# Nanobody recognition of a TtsA-like glycoside hydrolase family 108 domain-containing protein

Target sequence: MAYFGDAFKKLSIKEGGYVNDKDDAGGETYRGISRKYNPTWQGWTMIDSYKKHYIVGSKEFKSKLDNDVQLQKLVWEKYKIDYWDVFELDDFNSQRVAEQLFDTNVNCGQVAAIKMAQRVLGLKETGRWNLDLLNKLIEIKD

Starting nanobody: DVQLQASGGGSVQAGGSLRLSCVASQNTSSFRSLGWYRQVPGSQRERVALIVKDRKAIAGSVEGRFTISRDNAKNSIYLQMNNLKPEDSAVYYCRAKGYGSYWGQGTQVTVSS

This is the structural model for those sequences.
């Protein structure tokens, strides 16, 4: 069984906090979660609430967000849903393989992660997820 | 605390169809993963069909014959099984996964030649 908490802890060290660079294609983001691509994420409701009481982008604003336990829980859940659960990584026998798929999914996208997995298994790199691929990946041992 | 009730199994001739149902005690939109698995005695439980978020995945052995769907208004997921073969005979289990992983009690499917 693979553990999301361990993988997320390693990833969270690398991700920044609140960013809103109008010249960046990603726009407003919190810990890598973009409002543009995730407009209904509940974390944005909480962040918008903080905007009523703090100067957006200030050190205090960023500190309040980073120290909000419920906001961190919403970040944790978002990453698990979008990047871990889509591959059923909890069911993997290898923590290392699960973490590699998770990390590649976060940093390079889902199709890139699927193609990497297919390449490692000597399969055609279709970029298409299916249960036959999942079953082969789950059986890999450390 | 989550209950899953599987139904719709039975006996059918080869080439026939069945529709399996699984009713959850809470809204199925709250789960990250929903699916159907099957098990033949003496074998490991096999993934047949999944819905993860809104993406469906089907096992190669049943592709083109089985379809997974859900109806959140009825808290239900379904497995439509067409062109059934004797090798599809198994106990079919539904699974719902969120913070925890929950299994239905299973429903027997028997396909005679």
């Amino acid at each position: 069984m693979a553990y999301f908490g361990d993988a997320f802890k390693k990833l969270s060290i690398k991700e920044g906090g609140y960013v809103n660079d109008k010249d960046d294609a990603g726009g407003e983001t919190y810990r890598g979660i973009s409002r543009k691509y995730n407009p209904t994420w509940q974390g944005w409701t909480m962040i918008d609430s903080y905007k009523k009481h703090y100067i957006v982008g200030s050190k205090e604003f960023k500190s309040k967000l980073d120290n909000d336990v419920q906001l961190q829980k919403l970040v944790w859940e978002k990453y698990k849903i979008d990047y871990w659960d889509v591959f059923e990584l909890d069911d993997f026998n290898s923590q290392r393989v699960a973490e590699q798929l998770f990390d590649t999914n976060v940093n390079c996208g889902q199709v890139a992660a699927i193609k990497m997995a297919q390449r490692v298994l000597g399969l055609k790199e279709t970029g298409r997820w299916n249960l036959d691929l999942l079953n082969k990946l789950i059986e890999i041992k450390d | 605390d989550v209950q899953l009730q599987a139904s719709g199994g039975g006996s059918v001739q080869a080439g026939g169809s069945l529709r399996l149902s699984c009713v959850a005690s809470q809204n199925t939109s709250s789960f990250r993963s929903l699916g159907w698995y099957r098990q033949v005695p003496g074998s490991q439980r096999e993934r047949v069909a999944l819905i993860v978020k809104d993406r469906k995945a089907i096992a190669g052995s049943v592709e083109g014959r089985f379809t997974i769907s859900r109806d959140n208004a009825k808290n239900s997921i379904y497995l439509q099984m067409n062109n059934l073969k004797p090798e599809d005979s198994a106990v079919y289990y539904c699974r719902a996964k969120g913070y925890g992983s929950y299994w239905g009690q299973g429903t027997q499917v028997t396909v005679s030649s």

All structures here are computed, and every effect on binding is a model's judgement of the interface, not a measurement.

## CDR2 and its neighbours

The first variant combines Leu50Trp and Ala59Val in the binder's CDR2 (numbering is sequential along each chain). Leu50 rests against the target's Glu88 and Leu131, and Ala59 against that same leucine. According to the prediction, the pair makes the binder worse at holding the target. No reliable binding mode emerges. Tryptophan may be too bulky here, though its effect is not isolated.

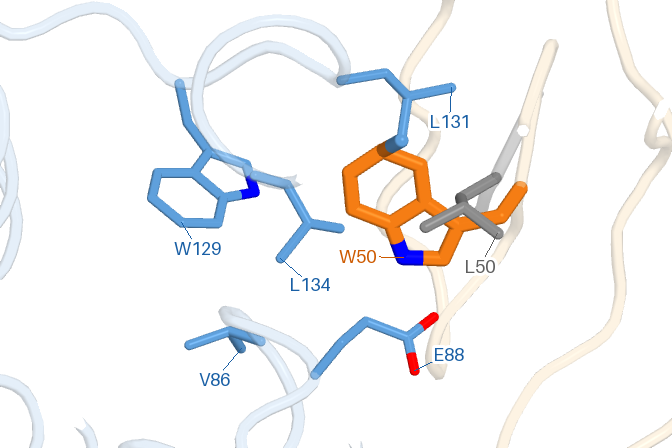
Leu50Trp near target Glu88, Leu131 and Leu134, with the old side chain gray, the new one orange and target residues blue. These views use one predicted model apiece and draw its polar contacts as dashes; a bond that most other predictions lack is treated as absent in the text.

With the starting design still the parent, Leu50Gly, Ile58Ser and Lys97Arg come next. Besides Leu50, they replace Ile58, which grazes target Leu131, and CDR3's Lys97, which forms salt bridges with target Glu88, Asp90 and Asp91. Together they yield a looser predicted binder, which the model cannot place with confidence. Arginine keeps the charge, so lost hydrophobic surface is a plausible cause, but any of the mutations could contribute.

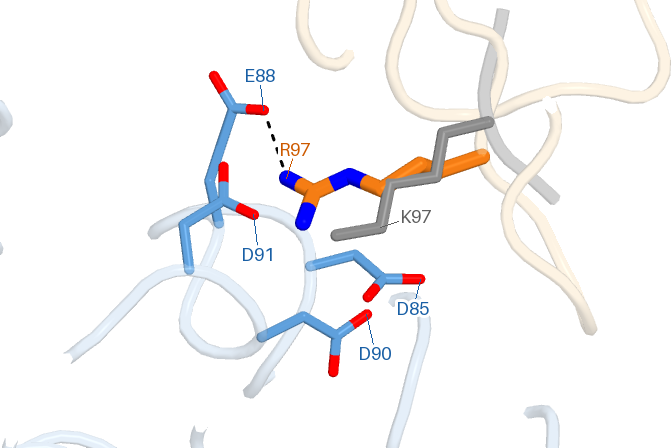
Lys97Arg near target Glu88, Asp90 and Asp91.

Ser33Ala and Ile58Val alter a CDR1 serine that hydrogen-bonds to target Glu88 and the isoleucine skimming target Leu131. From what the model says, they likely have little effect on binding, and the parent stays. Ala33 only brushes Glu88, while Val58 lightly touches target Asn130 and Leu131. Either the hydrogen bond matters little or the mutations offset each other.

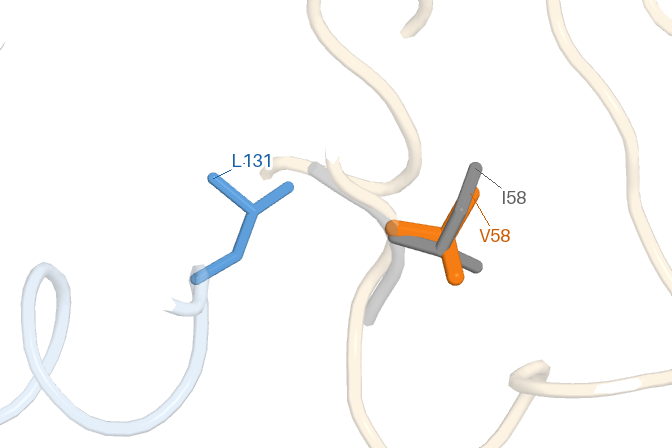
Ile58Val beside target Leu131.

Arg55Lys changes a CDR2 residue that hydrogen-bonds to target Gln110. The variant's predicted grip is no tighter or looser than before, and it is set aside. Lys55 finds no lasting partner, which suggests that the arginine's bond is dispensable.

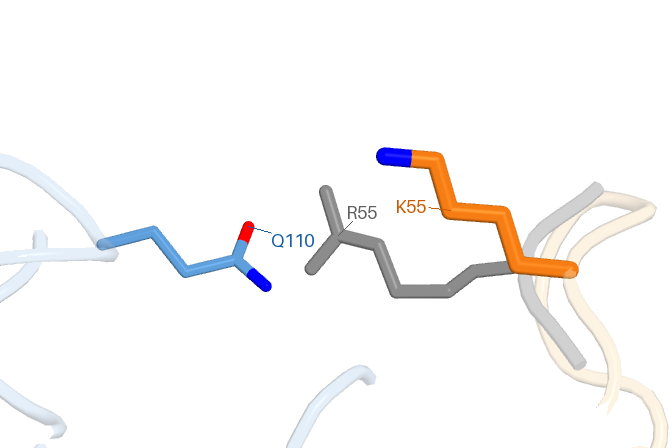
Arg55Lys near target Gln110.

Leu50Phe and Lys97Asp replace the leucine lying against target Glu88 and Leu131 and the lysine paired with the target's acidic patch. This variant is expected to bind less tightly than the parent, and its position on the target is uncertain. Aspartate would face like charges, and phenylalanine may crowd its site.

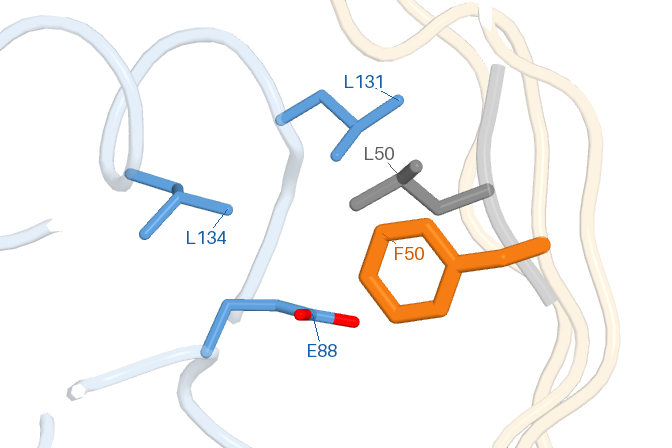
Leu50Phe near target Glu88, Leu131 and Leu134.

## The flanks at target Asp85 and Trp129

Arg32Thr changes a CDR1 residue lying against target Ile81 and Asp85, and Ala57Met a CDR2 residue touching target Leu131. Introducing them is predicted to raise binding greatly, and the variant becomes the parent. Thr32 keeps the old contacts and adds a hydrogen bond to Asp85. Met57 stretches across target Trp129, Asn130 and Leu131, where its long, flexible side chain probably buries surface that alanine cannot reach. Either mutation, or both, may account for the gain.

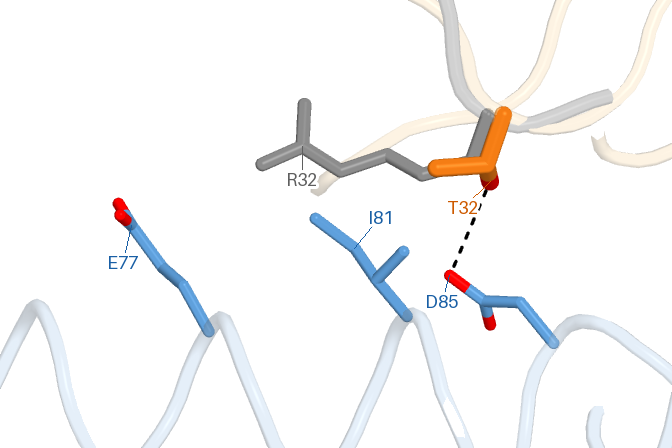
Arg32Thr near target Ile81 and Asp85.

Ala59Val and Gly98Asp follow. In the new parent, Ala59 just reaches target Leu131, and the backbone of CDR3's Gly98 hydrogen-bonds to target Lys80. According to the prediction, the pair leaves the binder no better or worse at holding the target, so neither is kept. Val59 settles against Leu131 while Asp98 loses the hydrogen bond, changes that may cancel. Valine's tolerance here points to tryptophan as the likelier problem in the first variant.

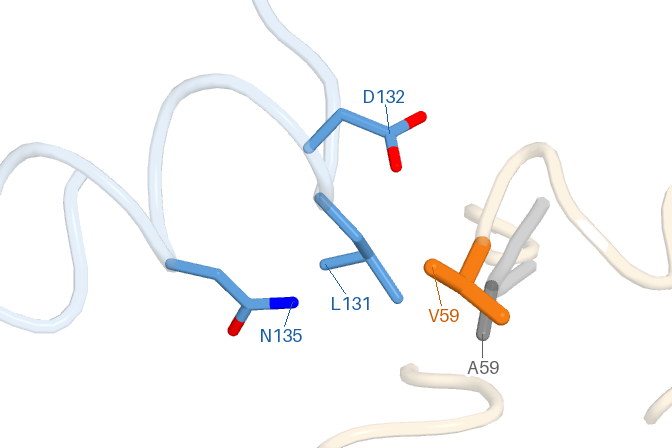
Ala59Val near target Leu131, Asp132 and Asn135.

Thr32Arg, Val52Asn and Arg55Thr arrive together. Thr32 contacts target Ile81 and Asp85, Val52 sits against target Val86 and Glu88, and Arg55 now only skims target Gln110 and Trp129. Applied to this parent, they yield a tighter predicted binder, and all are carried forward. The restored Arg32 hydrogen-bonds to the backbone of Ile81, while Thr55 makes no persistent contact. Asn52 stays against Val86 and hydrogen-bonds to Glu88 and the backbone of Asp85. Its amide plausibly suits this polar loop better than valine does, although the credit cannot be divided.

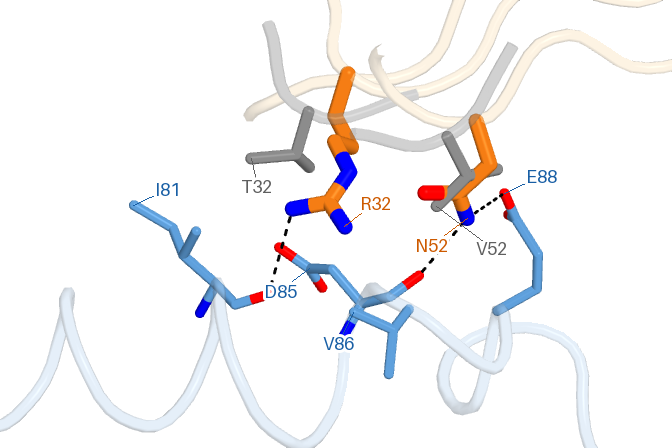
Val52Asn and Thr32Arg near target Ile81, Asp85, Val86 and Glu88.

Asn52Gln, Met57Ser and Lys97His alter that amide, the methionine over target Trp129 and Asn130, and the lysine bridging target Glu88 and Asp91. From what the model says, they likely diminish binding severely, and no dependable complex forms. Glutamine may overreach, serine offers little hydrophobic surface, and histidine is mostly uncharged at neutral pH.

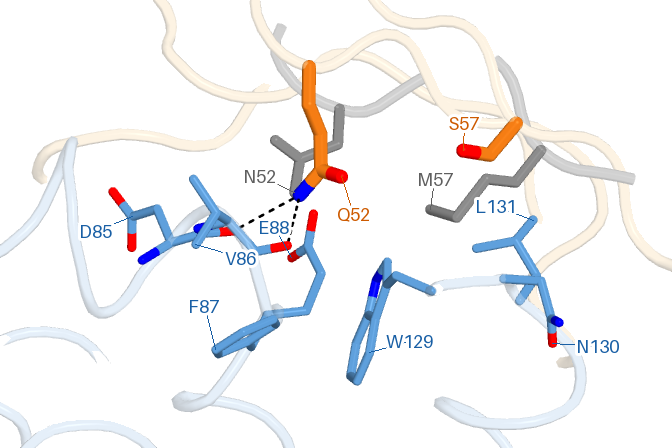
Asn52Gln and Met57Ser near target Asp85, Glu88, Trp129 and Leu131.

Asn52Phe alone replaces the residue that touches target Val86 and hydrogen-bonds to target Asp85 and Glu88. The variant's modelled grip is looser than before. Phe52 lies against Asp85 and Val86, but its ring cannot supply the amide's hydrogen bonds, which suggests that polar pairing matters more here than bulk.

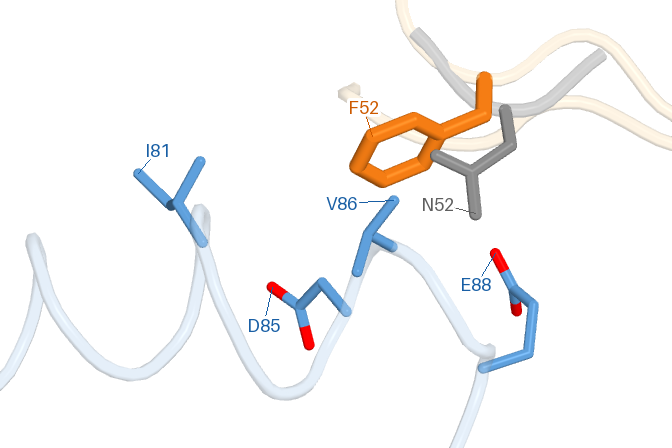
Asn52Phe near target Asp85, Val86 and Glu88.

Ile58Val returns on its own, trimming a side chain that only grazes target Leu131. The variant is expected to bind more tightly than the parent, and it takes the parent's place. Val58 still makes only glancing contact, so its own interactions do not explain the gain. Neighbouring Met57 regains contact with Leu131, hinting at an indirect effect.

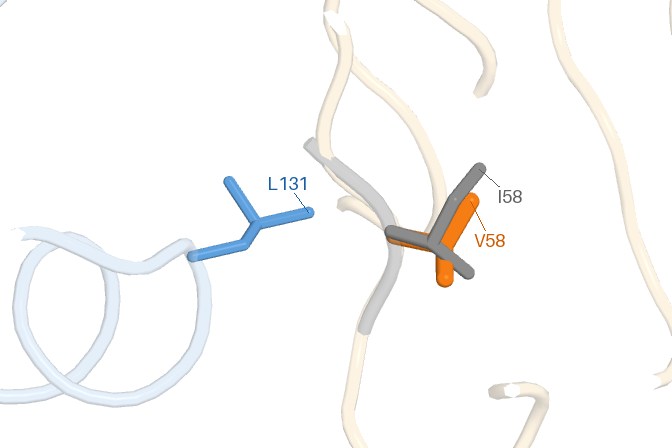
Ile58Val next to target Leu131.

## The centre at target Glu88, Asp91 and Leu131

Leu50Ile and Lys97Met change the leucine against target Glu88 and Leu131 and the lysine paired with target Glu88 and Asp91. Introducing them is predicted to lower binding sharply. Ile50 retains the leucine's partners, whereas Met97 merely brushes the acids. Lost charge is a likely cause, though isoleucine's different branching may also cost something.

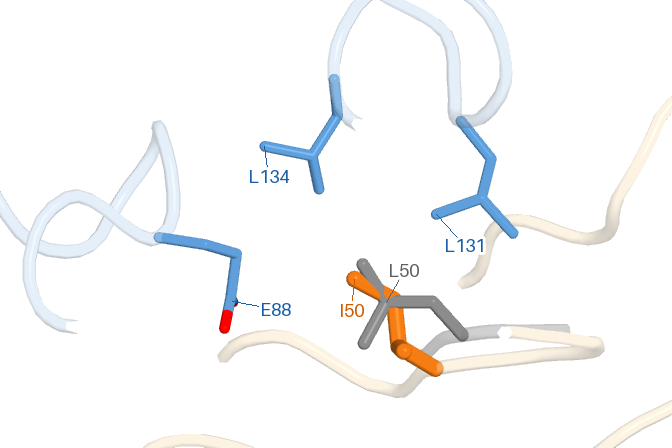
Leu50Ile near target Glu88, Leu131 and Leu134.

Met57Leu and Arg95Tyr replace the methionine covering target Trp129, Asn130 and Leu131 and a CDR3 arginine that forms a salt bridge with target Asp91. According to the prediction, they make the binder far worse at holding the target. Both new residues only skim those partners, and the binder's Lys97 loses its salt bridges too. Shorter reach and weaker charge pairing may both contribute.

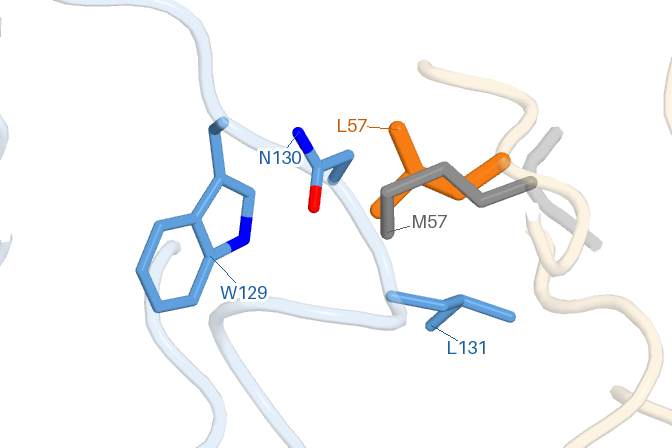
Met57Leu near target Trp129, Asn130 and Leu131.

Asn52Tyr, Ala59Pro and Lys97Tyr are next. Asn52 hydrogen-bonds to target Asp85 and Glu88, Ala59 lightly touches target Leu131 and Asp132, and Lys97 pairs with target Glu88 and Asp91. The combination yields a much looser predicted binder, docked in a shifted position. Tyr52 now hydrogen-bonds to target Trp129, Tyr97 to the backbone of target Leu89 and Asp90, and Pro59 has no stable partner. These new contacts apparently fail to replace the original polar network.

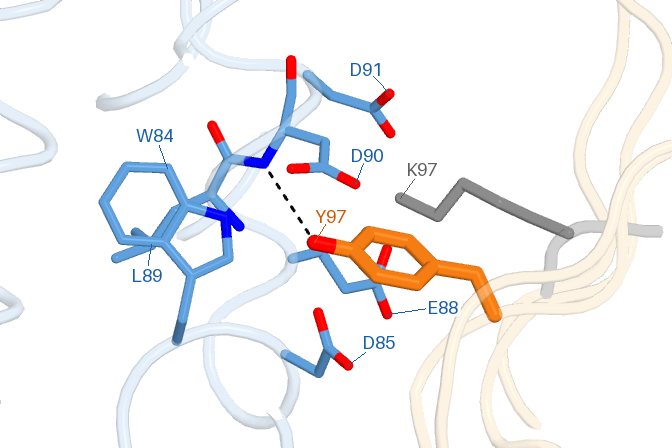
Lys97Tyr near target Asp85, Glu88, Leu89, Asp90 and Asp91.

Leu50Val, made alone, shortens the side chain spanning target Glu88 and Leu131. From what the model says, it likely diminishes binding greatly. Val50 keeps Leu131 but no longer lies against Glu88, so hydrophobicity without leucine's reach and shape seems insufficient.

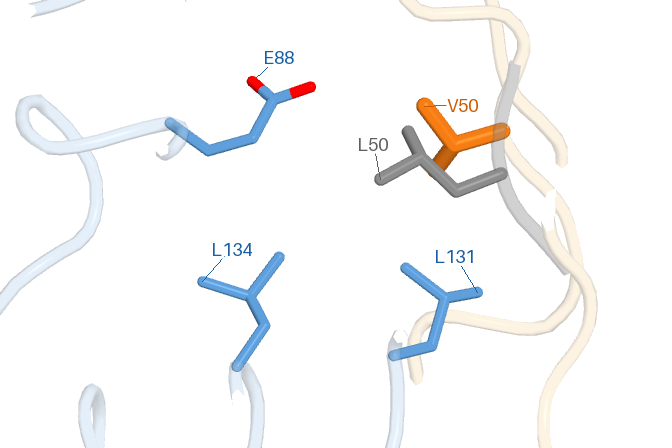
Leu50Val near target Glu88, Leu131 and Leu134.

Leu50Thr puts a short polar residue between the same target Glu88 and Leu131. The variant's computed grip is far looser than before. Thr50 rests only against Leu131, and the binder's Asn52 and Lys97 lose their bonds to Glu88, although framework Arg47 gains a salt bridge to it. Leucine may therefore help organise the polar contacts around this glutamate.

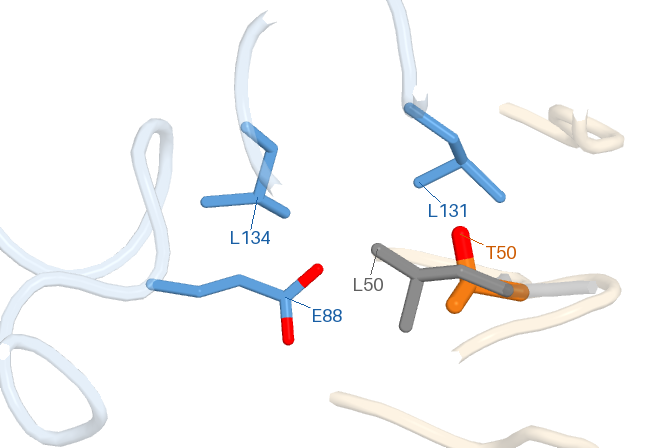
Leu50Thr near target Glu88, Leu131 and Leu134.

Arg32Leu, Ser33Thr and Asn52Tyr alter residues that hydrogen-bond to the target: Arg32 to the Ile81 backbone, Ser33 to Glu88, and Asn52 to Glu88 and the Asp85 backbone. This variant is expected to bind far less tightly than the parent. Thr33 keeps its bond, while Leu32 simply lies against Ile81 and Asp85. Tyr52 bonds to the Ile81 backbone in place of asparagine's partners, and the binder's Lys97 loses its salt bridge to target Asp91. As with phenylalanine, a ring at position 52 seems a poor substitute, though it may not act alone.

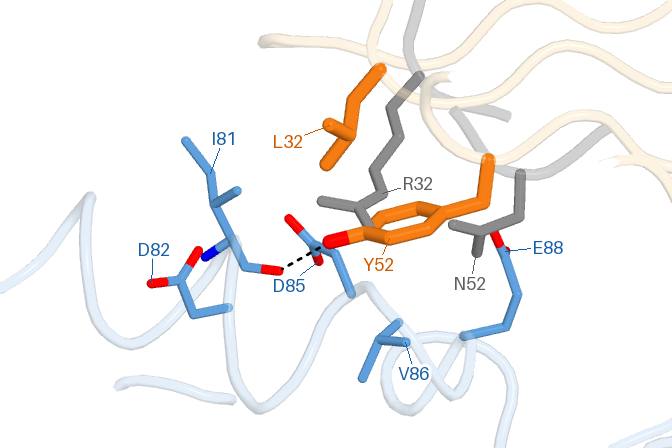
Asn52Tyr and Arg32Leu near target Ile81, Asp85, Val86 and Glu88.

## What the target asks of a binder

The best design carries Val52Asn, Arg55Thr, Ala57Met and Ile58Val. It is predicted to bind far better than the starting nanobody, with a confidently modelled interface.

Final nanobody: DVQLQASGGGSVQAGGSLRLSCVASQNTSSFRSLGWYRQVPGSQRERVALINKDTKMVAGSVEGRFTISRDNAKNSIYLQMNNLKPEDSAVYYCRAKGYGSYWGQGTQVTVSS

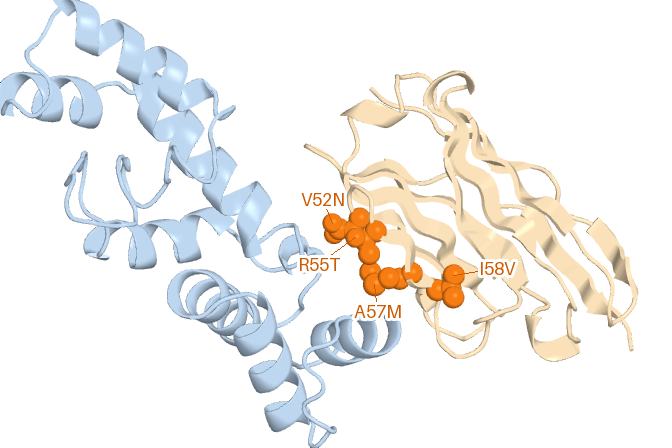
The final complex, with the target pale blue, the binder pale orange and side chains that differ from the start as orange spheres.

The predictions favor positive charge facing the target's Glu88 and Asp91, supplied by the binder's Arg47, Arg95 and Lys97. Every variant that replaces Arg95 or Lys97 fares worse, although each also carries other mutations. Beside this charged patch, they favor leucine at binder position 50, spanning target Glu88 and Leu131.

On the flanks, the predictions favor a compact hydrogen-bonding amide at binder position 52, facing target Asp85 and Glu88, and a long, flexible methionine at 57, over target Trp129 to Leu131. Valine is preferred to isoleucine at 58 in this setting. Arginine and threonine both serve at 32, and positions 33, 55 and 59 tolerate modest changes.

The changes to avoid, on these predictions, are short side chains at 50 and aromatic rings at 52. With less certainty, the same goes for bulky residues at 50, shorter ones at 57, and any loss of positive charge at 95 or 97.